Mutating a minibinder against an SMI1/KNR4 family protein

The target is an SMI1/KNR4 family protein: MDRTIDLDQAAATIAERLPRWQALGLVAQPLTWRDEAAAWPRPLLTERSSVHDPDSVGLVLTGPNDTELHVVLFRGGWADIDFCADFDWGDYGSLPTPCLTSAAEFPDHLDRWVRRVWPSTA

The starting binder is: MTKEEKKQAIADMRDAMNRPSIDQTAEYAATLTAEELEFLNGYFKNRRNFQQALALARKLLKERQQ

The two are predicted to dock like this:
Amino acid sequence: MDRTIDLDQAAATIAERLPRWQALGLVAQPLTWRDEAAAWPRPLLTERSSVHDPDSVGLVLTGPNDTELHVVLFRGGWADIDFCADFDWGDYGSLPTPCLTSAAEFPDHLDRWVRRVWPSTA
Amino acid sequence: MTKEEKKQAIADMRDAMNRPSIDQTAEYAATLTAEELEFLNGYFKNRRNFQQALALARKLLKERQQ
Repeated sequence: MDRTIDLDQAAATIAERLPRWQALGLVAQPLTWRDEAAAWPRPLLTERSSVHDPDSVGLVLTGPNDTELHVVLFRGGWADIDFCADFDWGDYGSLPTPCLTSAAEFPDHLDRWVRRVWPSTA
Repeated sequence: MTKEEKKQAIADMRDAMNRPSIDQTAEYAATLTAEELEFLNGYFKNRRNFQQALALARKLLKERQQ
């Protein structure tokens, strides 16, 4: 089952949330992209206009007390997610990948991952 | 490992997993101590590319002992 997730739609989902996250004291780094068309070695790019055939989009969201969420969504519909919600209490690690069939499913997963790290964002 | 060492190990391993190939990630993992690998295995247990890199790293280290 080969599926190409619309990563630009996923990026728009992130962009729509940035003002709310910033108001809550969270900081987003510039989105990162991998370009399937890029020559090896393929760097992470931050300028969308430099990406011809995106393979993944990445988000790094940081908060107070060294809290963080790292999400990479791949065009195949899987994601790599790791986080730290409370390092001293061992509340950190990686989460199982979802199986997205379209970018329309990404907002609910993203909001759930953010809420996992920062429950006050609910 | 100290809290600071754990945080650095996570960040460095995450960077290594952003390398273009699993072989490059495995070469990095092969440079780590057993204690570092045990900690990272707990942190990245749900990350399939980490598990693949770890298996390859262990194979590389075994081959180098010959």

All structures and effects on binding described here are computed predictions, not laboratory measurements.

How is predicted binding affected by the binder mutation K3H?

Result: Negatively, so the starting design remains the current lead. In the binder's first helix, K3 rests against target F87 and forms a salt bridge with target D88. Histidine keeps the F87 contact and touches target D66 but drops the salt bridge. These contacts alone do not establish which change matters.

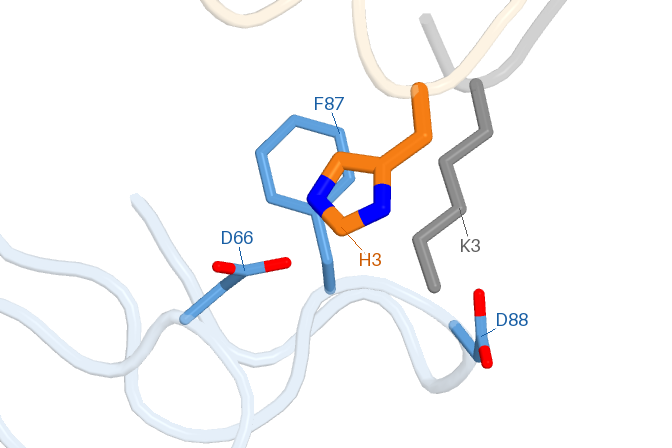
K3H beside target D66, F87 and D88, with the old side chain in gray, the new one in orange and target residues in blue. Dashes in these pictures mark polar contacts in a single prediction; the text follows the consensus of the predictions, so the two can differ.

What change in predicted affinity results from R47S?

Result: Predicted affinity rises sharply, and this design becomes the current lead. The binder's loop residue R47 forms salt bridges with target D80 and D82, whereas serine only hydrogen-bonds to D80. However, the backbones of binder R48 and N49 now also bond to D80, and N49 lies against target W78. The smaller side chain probably lets this stretch settle closer to the target.

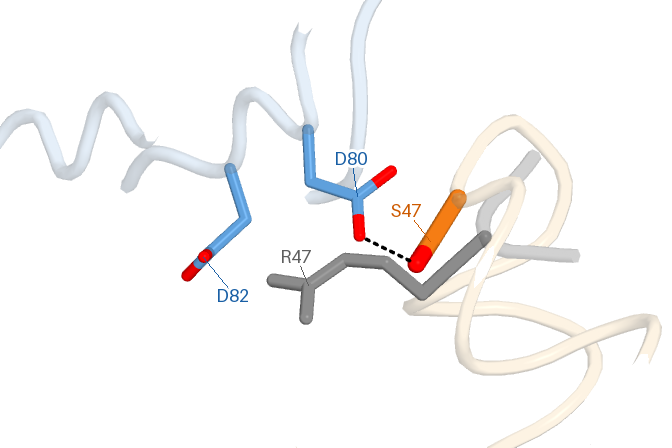
R47S with target D80 and D82.

Is modelled complex formation favoured or disfavoured by Y43L?

Result: Strongly disfavoured. In the binder's third helix, Y43 hydrogen-bonds to target D82 and the backbone of target F83. Leucine retains the contacts with target Y92, G93 and S94, but has no hydroxyl and loses both of those bonds. Binder N49 also loses contact with target W78 and a hydrogen bond to target D80. Hydrophobic bulk alone seems insufficient here.

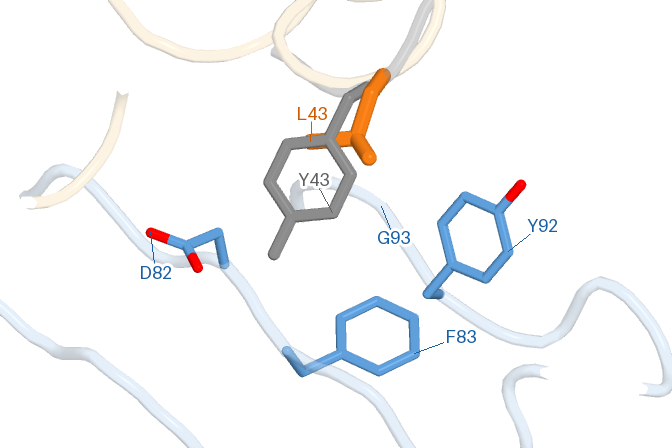
Y43L with target D82, F83, Y92 and G93.

Does the R14Y variant lose predicted affinity for the target?

Result: Yes, the predicted loss is large. Binder R14, in the first helix, hydrogen-bonds to target H70 and forms a salt bridge with target D82. Tyrosine still lies against H70 but makes neither polar interaction, and binder Y43 also lets go of D82. New bonds from the binder backbone to target R34 do not compensate, suggesting that arginine helps organise the site around D82.

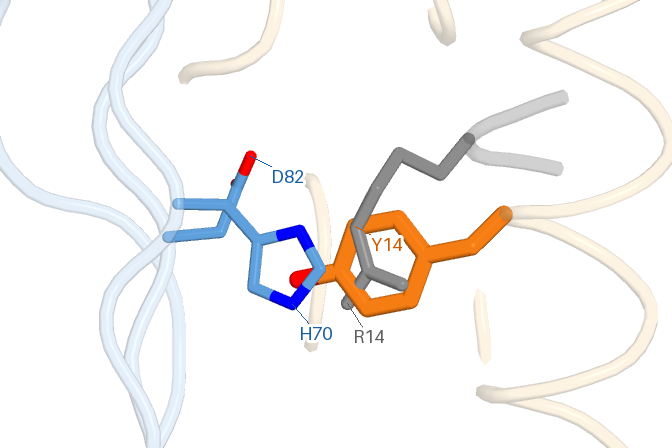
R14Y with target H70 and D82.

How is predicted binding affected by F39I+Y43D?

Result: Very negatively. In the current lead, both third-helix residues touch target Y92. The mutant cannot be placed reliably on the target, so its contacts are unknown. An aspartate near target D82 could be repelled, but this design cannot separate the two mutations.

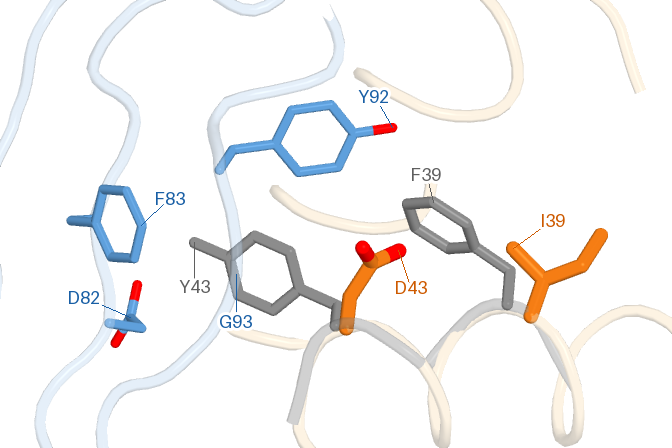
F39I+Y43D with target D82, F83, Y92 and G93.

What happens to predicted affinity with K45Q+N49R?

Result: Predicted affinity rises, and both mutations join R47S in the current lead. Binder loop position 45 keeps its backbone bond to target S94. In the fourth helix, arginine at 49 adds a salt bridge to target D80 and lies against target V72 and F74, whereas asparagine touched target W78. Binder P20 also picks up target P41. A long, positively charged side chain plausibly suits this hydrophobic patch beside an acid, though neither mutation can be credited alone.

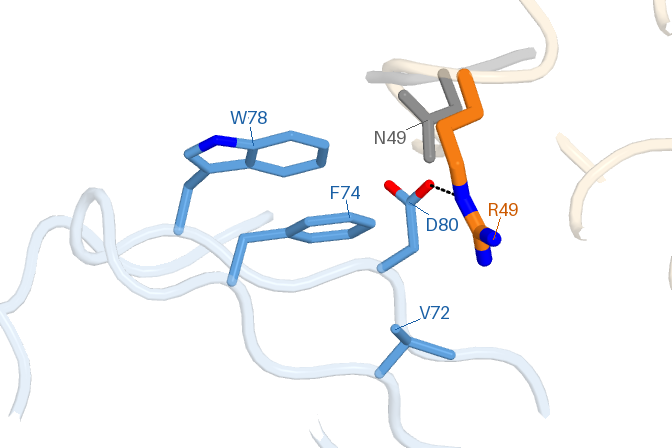
N49R with target V72, F74, W78 and D80.

Is complex formation predicted to be favoured or disfavoured by Y43S?

Result: Strongly disfavoured. Serine preserves the binder backbone's bonds to target S94 but gives up tyrosine's contacts with target D82, F83, Y92 and G93. Binder R49 also loses its salt bridge to target D80. Taken with Y43L, this suggests that the site needs both the ring and the hydroxyl it holds out.

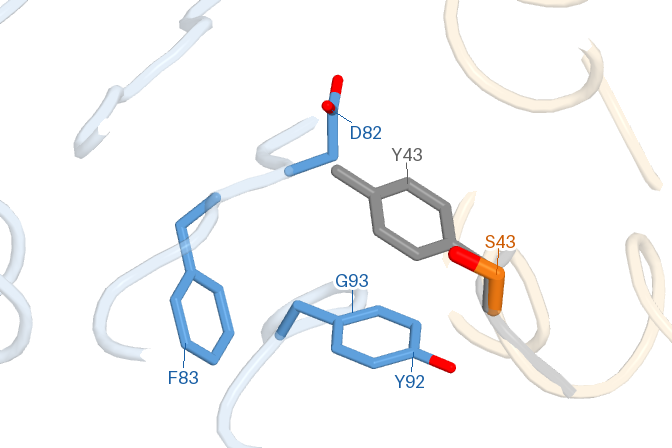
Y43S with target D82, F83, Y92 and G93.

Does the Q45N variant lose predicted affinity?

Result: Yes, predicted affinity drops steeply. Both residues bond to target S94 through the binder backbone, and the only contact lost is between binder P20 and target P41. The contacts do not explain why shortening this side chain costs so much.

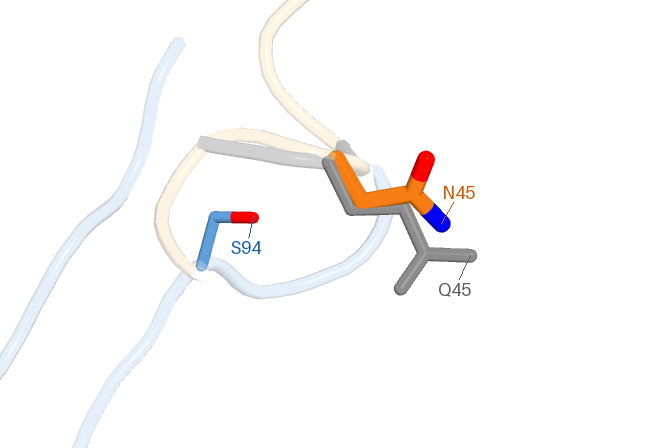
Q45N with target S94.

How is modelled binding affected by F44R+R49S?

Result: Very negatively. In the current lead, F44 in the third helix sits against target D82, while R49 engages target V72, F74 and D80. The prediction gives no dependable placement for the mutant. Losing either the aromatic ring or the arginine's reach and charge could be responsible.

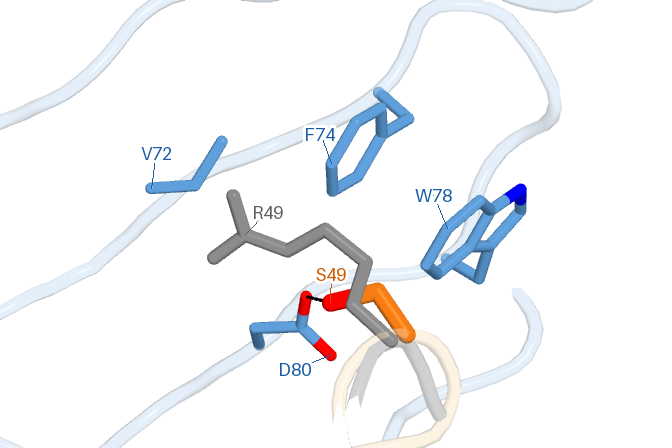
R49S with target V72, F74, W78 and D80.

What change in predicted affinity follows from R49E?

Result: Predicted affinity falls sharply. Glutamate loses arginine's packing against target V72 and F74, along with the salt bridge and backbone bond to target D80. It instead puts a negative charge near D80, so repulsion probably adds to the cost.

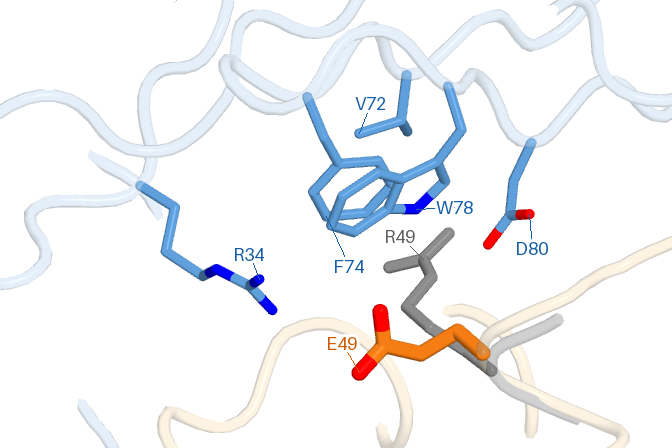
R49E with target R34, V72, F74, W78 and D80.

Is modelled complex formation favoured or disfavoured by P20L?

Result: Favoured, and the mutation is carried into the current lead. In the loop after the binder's first helix, proline touches target W40 and P41, while leucine touches only P41. Nearby, the backbone of binder M17 gains a bond to target R34, and that of binder R19 bonds to the backbone of target R42. Removing proline's rigid ring may let this segment adjust, apparently outweighing the approach of binder R49 to the similarly charged target R34.

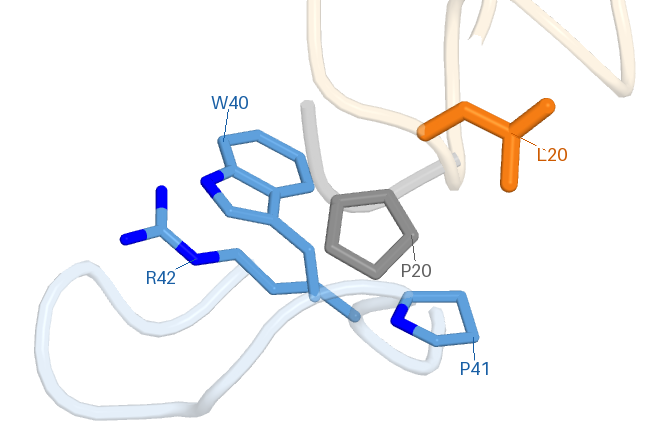
P20L with target W40, P41 and R42.

Does the K3A variant lose predicted affinity for the target?

Result: No, predicted affinity is roughly preserved, and the current lead stands. Alanine still touches target F87, but the salt bridge to target D88 disappears, as does that between binder K7 and target D66. These charge pairs appear dispensable, so the earlier K3H result may reflect something about histidine or that earlier design.

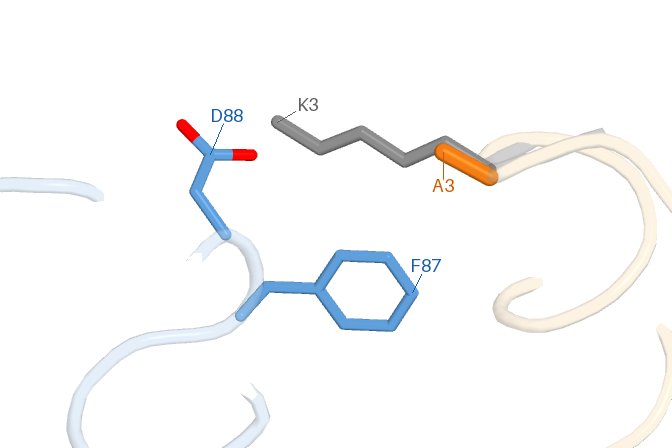
K3A with target F87 and D88.

How is predicted binding affected by R19Q?

Result: It isn't, really, and R19 stays. This residue at the end of the binder's first helix meets target R42 backbone to backbone. Glutamine makes the same hydrogen bond, which probably explains the tolerance.

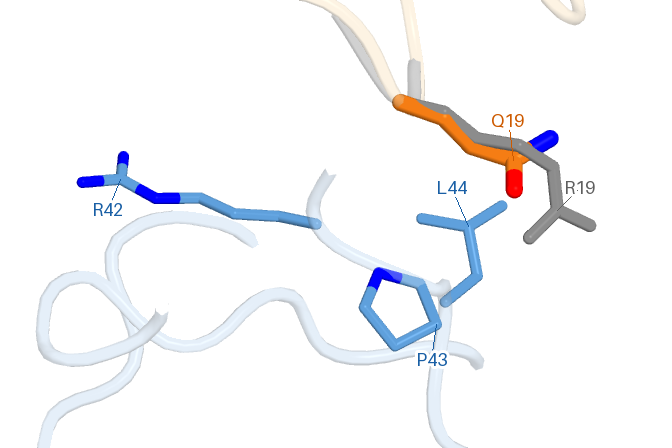
R19Q with target R42, P43 and L44.

What happens to predicted affinity with K7L?

Result: Predicted affinity holds about steady, and K7 stays. Leucine maintains this first-helix position's contact with target F87 but cannot form the salt bridge to target D66. The bond from binder M17 to target R34 also goes. As with K3A, the charge seems to contribute little.

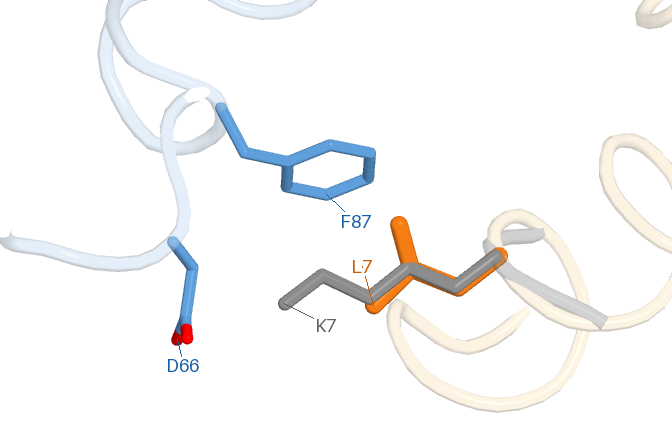
K7L with target D66 and F87.

Is modelled complex formation favoured or disfavoured by F39I alone?

Result: Neither; predicted formation is essentially unaffected, and F39 stays. Phenylalanine leans on target Y92, while isoleucine makes no consistent target contact. That packing appears optional, which points to Y43D as the likelier problem in F39I+Y43D, although the current lead has since changed.

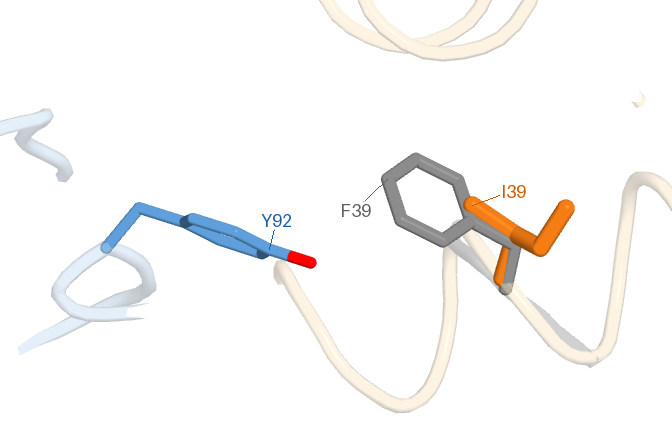
F39I with target Y92.

Does the R48M variant lose predicted affinity?

Result: No, it is predicted to bind about as well, and the current lead stands. In the binder's fourth helix, methionine keeps arginine's contact with target W78 and backbone bond to target D80, and also reaches target T97. Binder M17 loses its bond to target R34, and binder R49 leaves target V72. A long side chain seems to serve here with or without a charge.

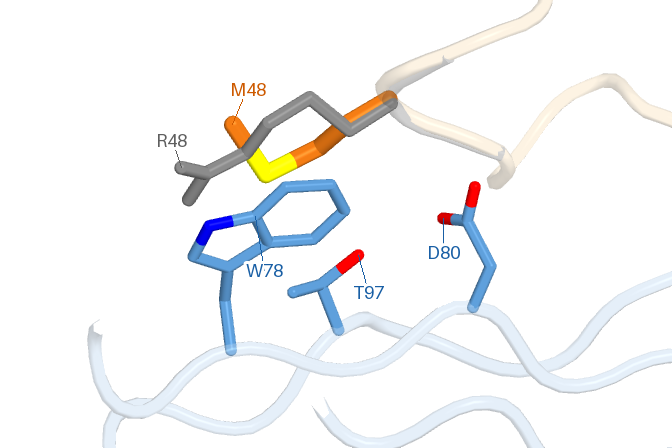
R48M with target W78, D80 and T97.

The best design overall is P20L+K45Q+R47S+N49R, predicted to bind far better than the start and with a confidently modelled interface: MTKEEKKQAIADMRDAMNRLSIDQTAEYAATLTAEELEFLNGYFQNSRRFQQALALARKLLKERQQ

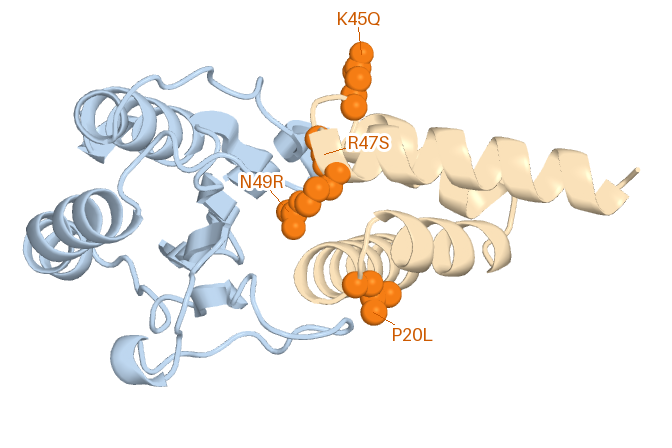
The final complex, with the target in pale blue, the binder in pale orange and the side chains that differ from the start as orange spheres.

What does this target want from a binder? The predictions favour an interface centred on the target's strand residues D80 and D82. Around D82, they favour tyrosine at binder position 43, whose ring packs while its hydroxyl bonds, and arginine at 14, which also engages target H70. Around D80, they favour a small polar serine at binder position 47, backbone bonds from 48 and 49, and an arginine at 49 that stretches across target V72 and F74. Glutamine is preferred to asparagine at binder position 45, for unclear reasons, and leucine to proline at 20.

Binder positions 7, 19, 39 and 48 tolerate the substitutions tried, while position 3 accepts alanine but fares worse with histidine. The predictions argue against shrinking binder Y43, exchanging R14 for tyrosine or placing an acid at 49. They also disfavour arginine at 47 despite its salt bridges, suggesting that even beside target acids, a positive charge helps only where its side chain fits.